Single swaps in a minibinder against UPF0301 protein DCM54_15070

The target was UPF0301 protein DCM54_15070 from Gammaproteobacteria, or possibly one domain of it.

Target sequence: MAVSPKQHAQLLIVEEDSFGGKFLIALPSLQGDFFQHTITLVIDHSDSGAFGLVINKTADLNLSDLVSTDFNLPPAQLPVLLGGPVEQDHLYFLHSTEKSYTDSYCINGDVTLTTSAELLDDLSREQAPENMMALMGYAGWAAGQLESEVSRDAWLIAPFEKDVLFSTPLAERPVIAARNMGVDLNLIIGDTRQH

Starting minibinder sequence: SREKLIFKLFLIMQMYLARYSQTDDEEEKERIIEEAAEAFAEFVKKNGLDVEGAYSRVLEILRSVMGEGSEELLDVMDEIREKLEEKLQ

The predicted pose of the binder on its target:
């Protein structure tokens, strides 16, 4: 398909999931914002808005602090991330795709989003997915908002890489995701890496 | 797939429910319900989904995210359902 730059931009707006499955890396224009220094996985993006999960902020809680003692989870075994500023009492799981549950949404061949308590049953029996994380809250964008923020250079859009999600320490995730696309984030942000 | 589409619809509704919960302005709440119903109707028409089945599945997913479930959010979904029939005309 041959399209002009203007028509290409319009196709992205009309096509659902334009930024879905990709990472958003916060750039300096997000001053004084929850998202400063963050990386977010976009779960879904459409002309109605976007839904994402921040993957590098801790909630300073363990999963055992949040769920019924009926699950018999070890207290220190699974730290919880703060997935965003919206509805922080909602619990989400991102995990590797060898397991699927009633309310699982496969984002791609490497990562699945699950909201079902069935995953907690598997966790209590040491049968949880090989890679997983728990997140509270989410990031939301109104219709057109994410596109506007990208056009104003608020976000660096990076391709999904499962090792960023499952094999990279929290603090390194933004830098590694940018590096995988050939970008040195420390040079662009010029942030607090003082000598 | 139909299940992928249902989950996308849930995410869209989740954003409207979040906006509803963050305001005390009754006029804004009513506007949000209207907008949510319109978005739901457009999505099901565009993708050929059965309205009743899609609504039921979205509610199931919402309940799983909340655990015990918030009756307030379920009541908001009922209001959206009522407006939805108007938008499908």
């Amino acid at each position: 398909m041959a399209v002009s730059p203007k028509q290409h931009a319009q196709l992205l707006i009309v096509e659902e999931d334009s930024f879905g499955g990709k990472f958003l890396i916060a750039l300096p224009s997000l001053q004084g914002d929850f998202f400063q220094h963050t990386i977010t996985l976009v779960i879904d993006h459409s002309d109605s808005g976007a839904f994402g999960l921040v993957i590098n902020k801790t909630a300073d809680l363990n999963l055992s602090d949040l769920v019924s003692t009926d699950f018999n989870l070890p207290p220190a075994q699974l730290p919880v991330l703060l997935g965003g500023p919206v509805e922080q009492d909602h619990l989400y799981f991102l995990h590797s795709t060898e397991k699927s549950y009633t309310d699982s949404y496969c984002i791609n061949g490497d990562v699945t989003l699950t909201t079902s308590a069935e995953l907690l049953d598997d966790l209590s029996r040491e049968q949880a997915p090989e890679n997983m994380m728990a997140l509270m809250g989410y990031a939301g964008w109104a219709a057109g908002q994410l596109e506007s923020e990208v056009s104003r250079d608020a976000w660096l859009i990076a391709p999904f890489e499962k090792d960023v999600l499952f094999s990279t320490p929290l603090a390194e995730r933004p830098v590694i995701a940018a590096r995988n696309m050939g970008v040195d984030l420390n040079l662009i942000i010029g942030d607090t890496r003082q000598h | 797939s139909r299940e992928k589409l249902i989950f996308k619809l849930f995410l869209i509704m989740q954003m409207y429910l979040a906006r509803y919960s963050q305001t005390d302005d009754e006029e804004e709440k009513e506007r949000i319900i209207e907008e949510a119903a319109e978005a739901f109707a457009e999505f099901v028409k565009k993708n050929g989904l059965d309205v009743e089945g899609a609504y039921s599945r979205v509610l199931e997913i919402l309940r799983s995210v909340m655990g015990e479930g918030s009756e307030e959010l379920l009541d908001v979904m009922d209001e959206i359902r009522e407006k939805l029939e108007e938008k499908l005309q």

All structures and outcomes below were computed predictions, and none was confirmed by experiment.

(1) Alanine in place of Met77, in helix 4 of the binder, left the variant level with the starting design by the score. Neither side chain kept a steady contact with the target, so shortening it removed nothing from the interface. The starting design remained the incumbent, the best design so far.

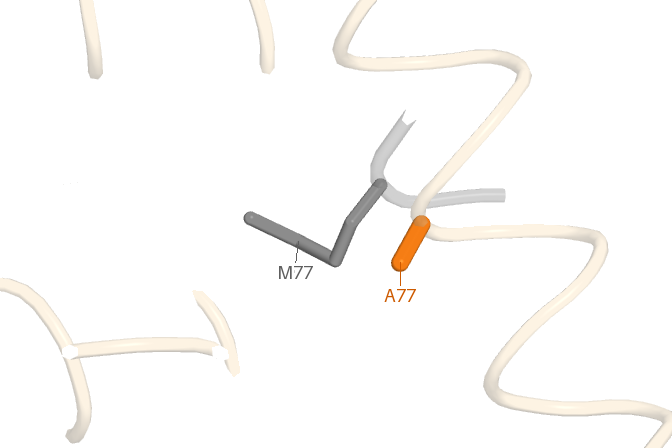
Alanine (orange) in place of Met77 (gray), with no target residue, blue in these close-ups, near enough to be drawn. Each close-up shows one of several predicted models, with close polar atoms joined by dashes; the text counts only contacts that most of the models share.

(2) With leucine in place of Phe7, in helix 1, the variant was expected to be a weaker binder. The phenylalanine had rested against the target's strand residues Tyr105 and Leu113. The variant could not be placed on the target with confidence, so its contacts were unknown. Leucine is also hydrophobic, but its shorter, branched shape may have covered this patch less well than a flat ring. Phe7 was retained.

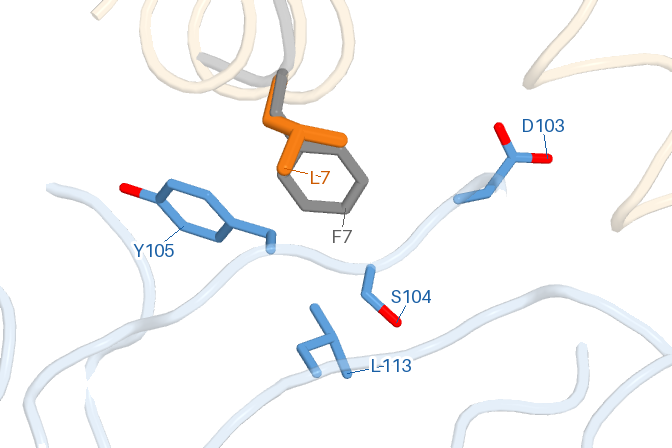
Leucine in place of Phe7, laid onto the earlier design's pose, beside target Asp103, Ser104, Tyr105 and Leu113.

(3) Valine in place of Leu17, also in helix 1, gave a poorer predicted binder. The leucine had only grazed the target's Glu87, and the variant had no reliable bound pose. So slight a contact did not explain the loss. Valine branches close to the backbone and suits helices less well than leucine, so the cost may have arisen within the binder. The swap was dropped.

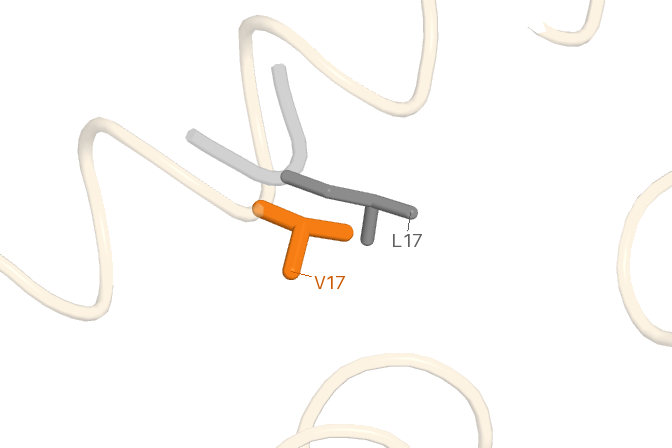
Valine in place of Leu17, with no target residue close enough to be shown.

(4) Phenylalanine in place of Leu11, in helix 1, was expected to help greatly. Leucine had lain against the target's Asp44 and Phe51. The ring kept both and also reached Ile43, Tyr105 and Leu113, all on target strands. Nearby, the binder's Phe7 exchanged Leu113 for the target's Ser104, and its Lys8 stopped packing against Asp44. The larger aromatic side chain probably filled a mostly hydrophobic site that leucine had only partly occupied. This variant became the incumbent.

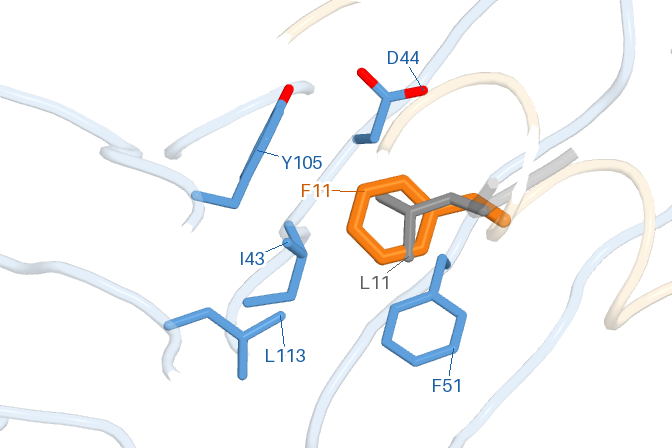
Phenylalanine in place of Leu11, among target Ile43, Asp44, Phe51, Tyr105 and Leu113.

(5) Asparagine in place of Ser64, in helix 3, made no appreciable difference to predicted binding. Like serine, it sat against the target's Thr115, and it added a hydrogen bond to the target's Asp103. However, the binder's Glu60 now lay close to that same aspartate. Repulsion between the two acids may have offset the bond, or an exposed bond may simply have been worth little. The incumbent stood.

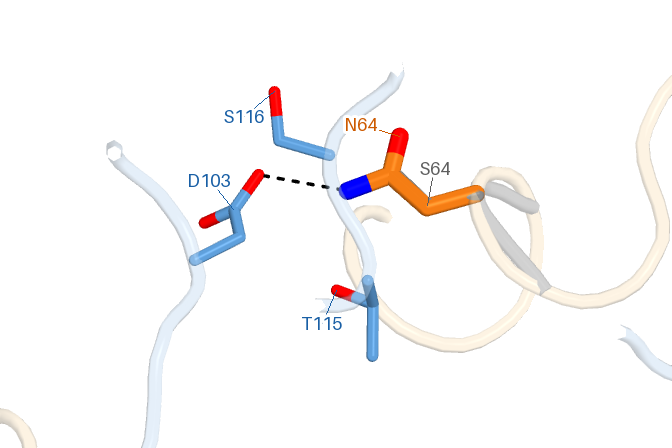
Asparagine in place of Ser64, near target Asp103, Thr115 and Ser116.

(6) The variant with arginine in place of Ile61, in helix 3, was far inferior by the score. Isoleucine had made only glancing contact with the target's Asp103 and Thr115. Although arginine can pair with aspartate, no dependable pose emerged for the variant, and the contacts left the size of the loss unexplained. A long, charged side chain may have been hard to accommodate where a compact hydrophobic one had sat. Ile61 was kept.

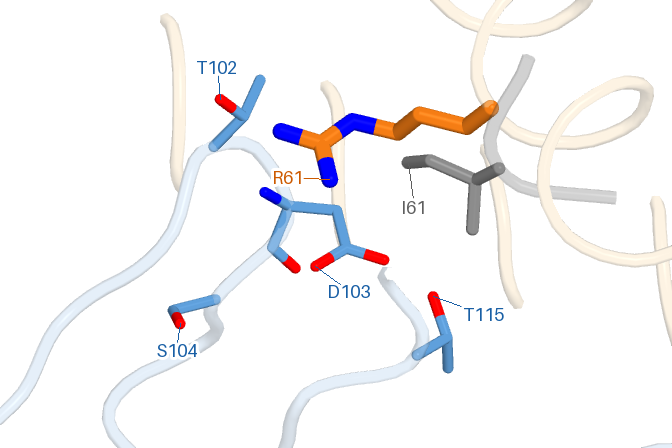
Arginine in place of Ile61, with target Thr102, Asp103, Ser104 and Thr115.

(7) Tyrosine in place of Ile12, in helix 1, was expected to hurt. It preserved isoleucine's contact with the target's loop residue Ser48 and added a hydrogen bond to the target's Ser46. The binder's Lys8 also regained its packing on target Asp44, and its Gln14 formed a hydrogen bond to target His90. These gains did not account for the outcome, and they showed that more contacts need not mean a better prediction. The incumbent was unchanged.

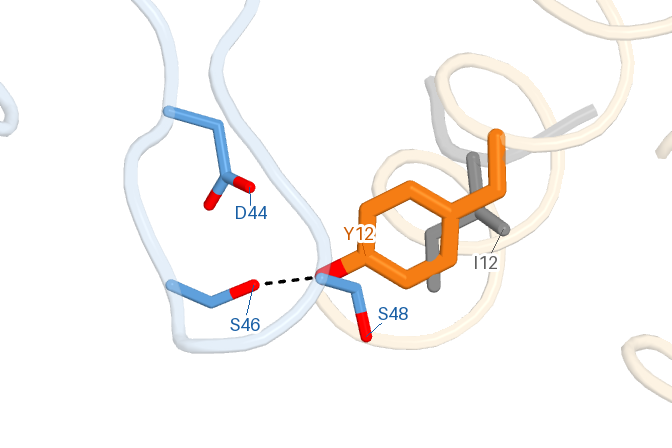
Tyrosine in place of Ile12, next to target Asp44, Ser46 and Ser48.

(8) Serine in place of Val65, in helix 3, produced what was expected to be a weaker binder. Valine had nestled against the target's His90, Tyr92 and Thr115, with a main-chain hydrogen bond to its Leu91. Serine kept that bond and the contacts with Tyr92 and Thr115, but met His90 through a hydrogen bond. The binder's Ser64 gained hydrogen bonds to target Asp103 and Thr115, while its Phe7 lost touch with Thr115. The new polar bonds apparently did not repay the loss of valine's nonpolar surface against two rings. Val65 stayed.

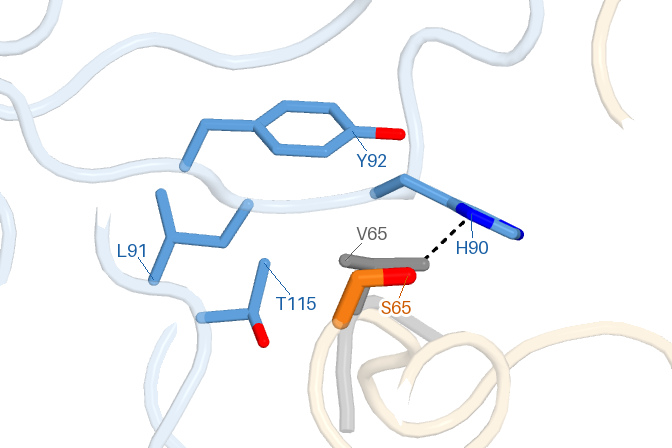
Serine in place of Val65, with target His90, Leu91, Tyr92 and Thr115.

(9) Glutamine in place of Leu62, in helix 3, was neutral by the score. Leucine had just brushed the target's His90, and glutamine held no lasting contact. The binder's Arg57 gained a hydrogen bond to the backbone of target Thr102, and its Ser64 bonded to target Asp103 and Thr115. Against this, binder Phe7 and Ser64 no longer packed on Thr115, and binder Gln14 lost its bond to target Tyr92. These shifts seemed to balance, and the swap was not carried forward.

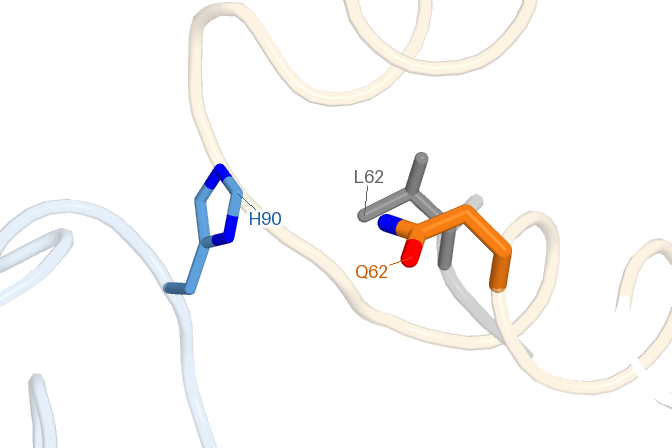
Glutamine in place of Leu62, near target His90.

(10) With glycine in place of Met66, in helix 3, the variant was neither a better nor a poorer predicted binder. Methionine had leaned on the target's His90, whereas glycine came only marginally into contact with that residue and the adjacent Asp89. The binder's Ile61 picked up packing on target Asp103, and its Ser64 a hydrogen bond to target Thr115. The methionine side chain thus appeared dispensable, but with nothing gained the incumbent remained.

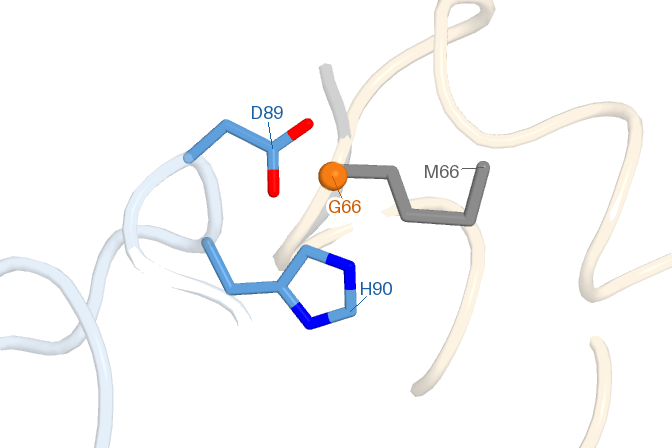
Glycine in place of Met66, beside target Asp89 and His90.

(11) Alanine in place of Met15, in helix 1, yielded a better predicted binder. Methionine had pressed against the target's Ser48, Gly49 and Trp141, while alanine only skimmed Ala50 and Trp141. New packing appeared elsewhere: the binder's Ala18, one turn along the helix, met target Val86 and Tyr138, and its Ile61 met target Thr115. Removing the long side chain plausibly let the helix settle more snugly, and alanine also favors helical structure. This variant, carrying both Phe11 and Ala15, took over as the incumbent.

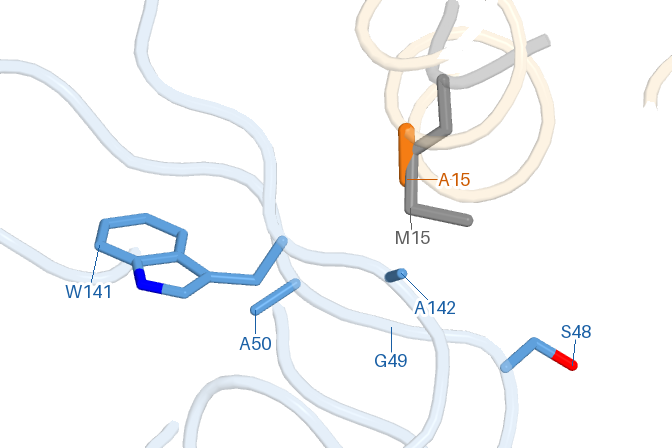
Alanine in place of Met15, with target Ser48, Gly49, Ala50, Trp141 and Ala142.

(12) Alanine in place of Met66 was expected neither to help nor to hurt. Its methyl group still reached the target's His90, as methionine had, although Leu73 in the binder's helix 4 lost contact with the target's Glu87. Together with the glycine variant, this suggested that a long side chain added little at this position. The incumbent kept its methionine.

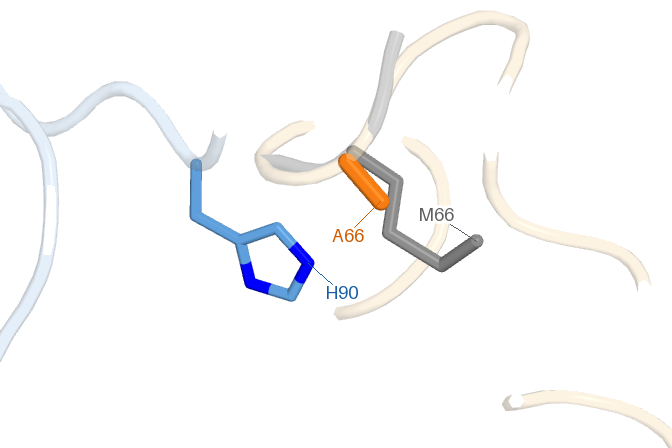
Alanine in place of Met66, next to target His90.

(13) A variant with arginine in place of Lys4, near the start of helix 1, matched the incumbent by the score. Arginine lay against the target's Tyr105, as lysine had, and added hydrogen bonds to that residue and to the backbone of target Cys106. The binder's Lys8 also bonded to Tyr105. Such bonds probably competed with water at the edge of the interface and so brought little net gain. The swap was not adopted.

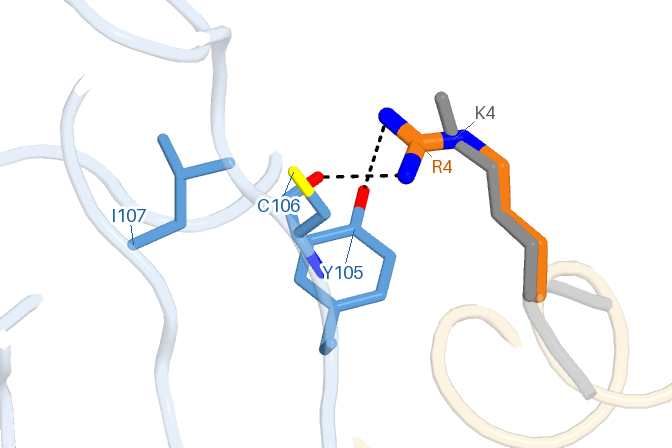
Arginine in place of Lys4, with target Tyr105, Cys106 and Ile107.

(14) Tyrosine in place of Met66 gave a much poorer predicted binder. Methionine's packing on the target's His90 gave way to a hydrogen bond involving the backbone. Further away, the binder's Phe7 and Ile61 both lost the target's Thr115, and its Phe10 lost the target's Tyr92. Since glycine and alanine had been tolerated here, the likely cause was a bulky, rigid ring that disturbed the seating of helices 1 and 3, where flexible methionine could adapt. The variant was set aside.

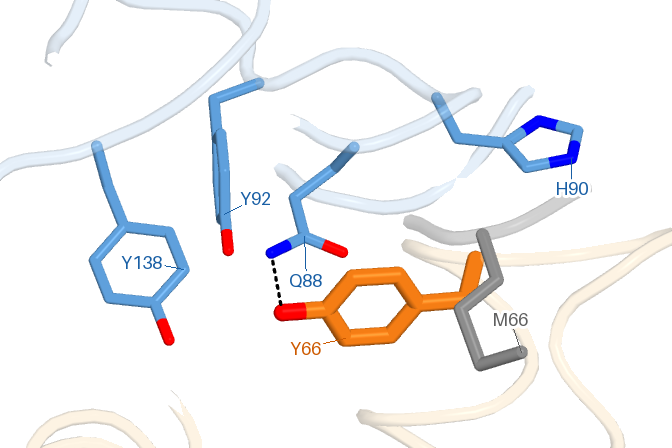
Tyrosine in place of Met66, among target Gln88, His90, Tyr92 and Tyr138.

(15) Methionine in place of Phe7 left predicted binding about where it was. It retained the ring's contacts with the target's Asp103, Ser104 and Tyr105, but not with Thr115. The binder's Lys8 gained packing and a hydrogen bond with Tyr105, and its Ile61 gained packing on Asp103. An aromatic ring was therefore not essential in this design. Methionine's reach and flexibility may have served better than leucine's branched shape, although leucine had been tested before Phe11 and Ala15 were present. The incumbent stood.

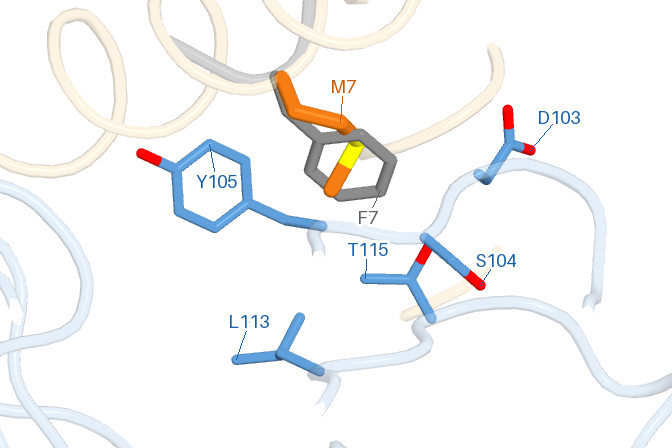
Methionine in place of Phe7, with target Asp103, Ser104, Tyr105, Leu113 and Thr115.

(16) With methionine in place of Gln14, in helix 1, the variant was expected to bind about as well as the incumbent. Both residues packed against the target's Phe51 and Tyr138 and made a backbone hydrogen bond with Tyr138. Glutamine's hydrogen bond to the target's Tyr92 disappeared, as did the contact between that tyrosine and the binder's Phe10. A nonpolar chain of similar length among aromatic rings may have made up for these losses. Gln14 was retained.

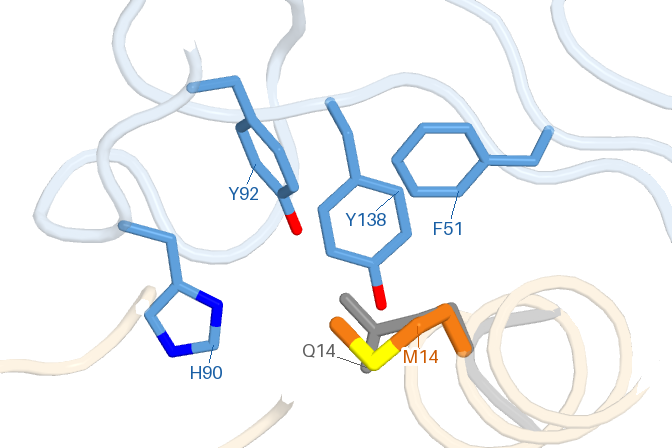
Methionine in place of Gln14, among target Phe51, His90, Tyr92 and Tyr138.

(17) Aspartate in place of Ser56, in helix 3, was neither superior nor inferior by the score. Neither residue engaged the target in a sustained way, so the added negative charge presumably had no partner there to attract or repel. The incumbent was kept.

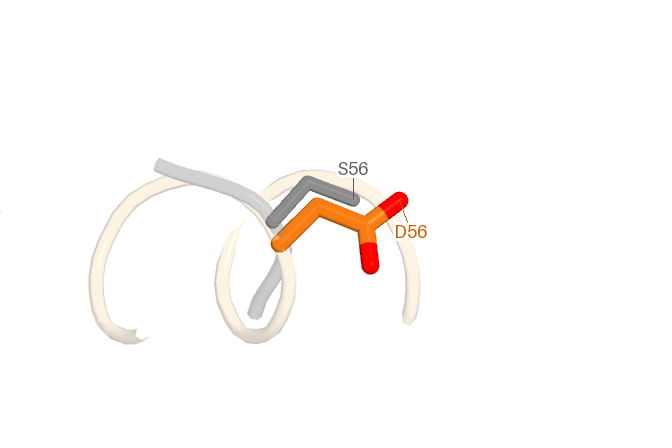
Aspartate in place of Ser56, with no target residue within drawing range.

(18) Glycine in place of Val51, also in helix 3, had no clear effect on predicted binding. The position made no persistent contact with the target before or after the swap. The binder's Leu73 lost its packing on the target's Glu87, a loss also tolerated in the Ala66 variant, which suggested that this contact mattered little. The swap was not taken up.

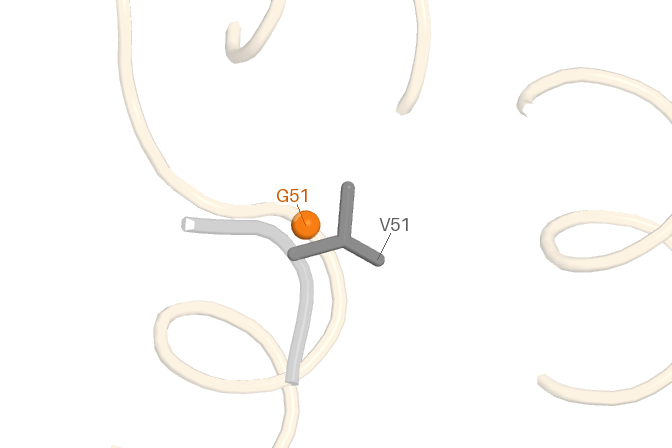
Glycine in place of Val51, with no target residue near enough to appear.

The best design overall was variant 11, with phenylalanine in place of Leu11 and alanine in place of Met15. It was expected to be a far stronger binder than the starting design, and its interface was predicted with confidence.

Final sequence: SREKLIFKLFFIMQAYLARYSQTDDEEEKERIIEEAAEAFAEFVKKNGLDVEGAYSRVLEILRSVMGEGSEELLDVMDEIREKLEEKLQ

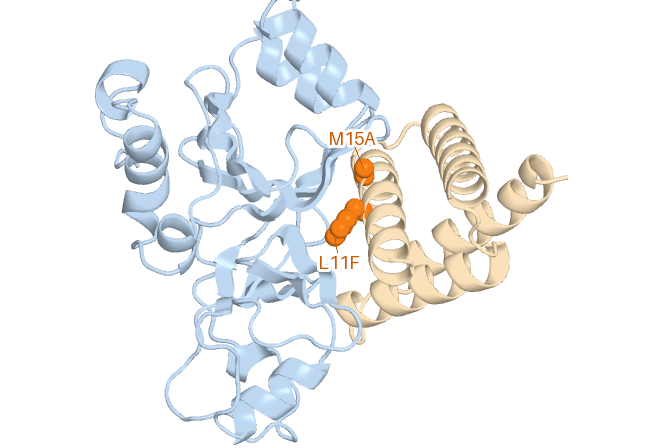
The whole final complex, with the target pale blue, the binder pale orange and the changed side chains, Phe11 and Ala15, as orange spheres.

The predictions favored an interface carried by binder helices 1 and 3, with close packing counting for more than extra hydrogen bonds. In helix 1, they favored a large aromatic residue at position 11, against the target's Ile43, Asp44, Phe51, Tyr105 and Leu113, and a small one at position 15, near its Ala50 and Trp141. Position 7, on target Tyr105, accepted phenylalanine or methionine, and position 14, against target Phe51 and Tyr138, accepted glutamine or methionine. In helix 3, they favored compact hydrophobic residues: isoleucine at 61 beside target Thr115, and valine at 65 against target His90, Tyr92 and Thr115. Position 66 tolerated small or flexible residues. The final model also held salt bridges from binder Lys8 to target Asp17 and Asp44, and from binder Arg57 to target Asp103, though no swap tested either binder residue.

The swaps most strongly disfavored were arginine at binder position 61 and tyrosine at 66, followed by leucine at 7, tyrosine at 12, valine at 17 and serine at 65. Added hydrogen bonds from positions 4 and 64, and the swaps at positions 51, 56, 62 and 77, which had little or no contact with the target, brought no predicted benefit.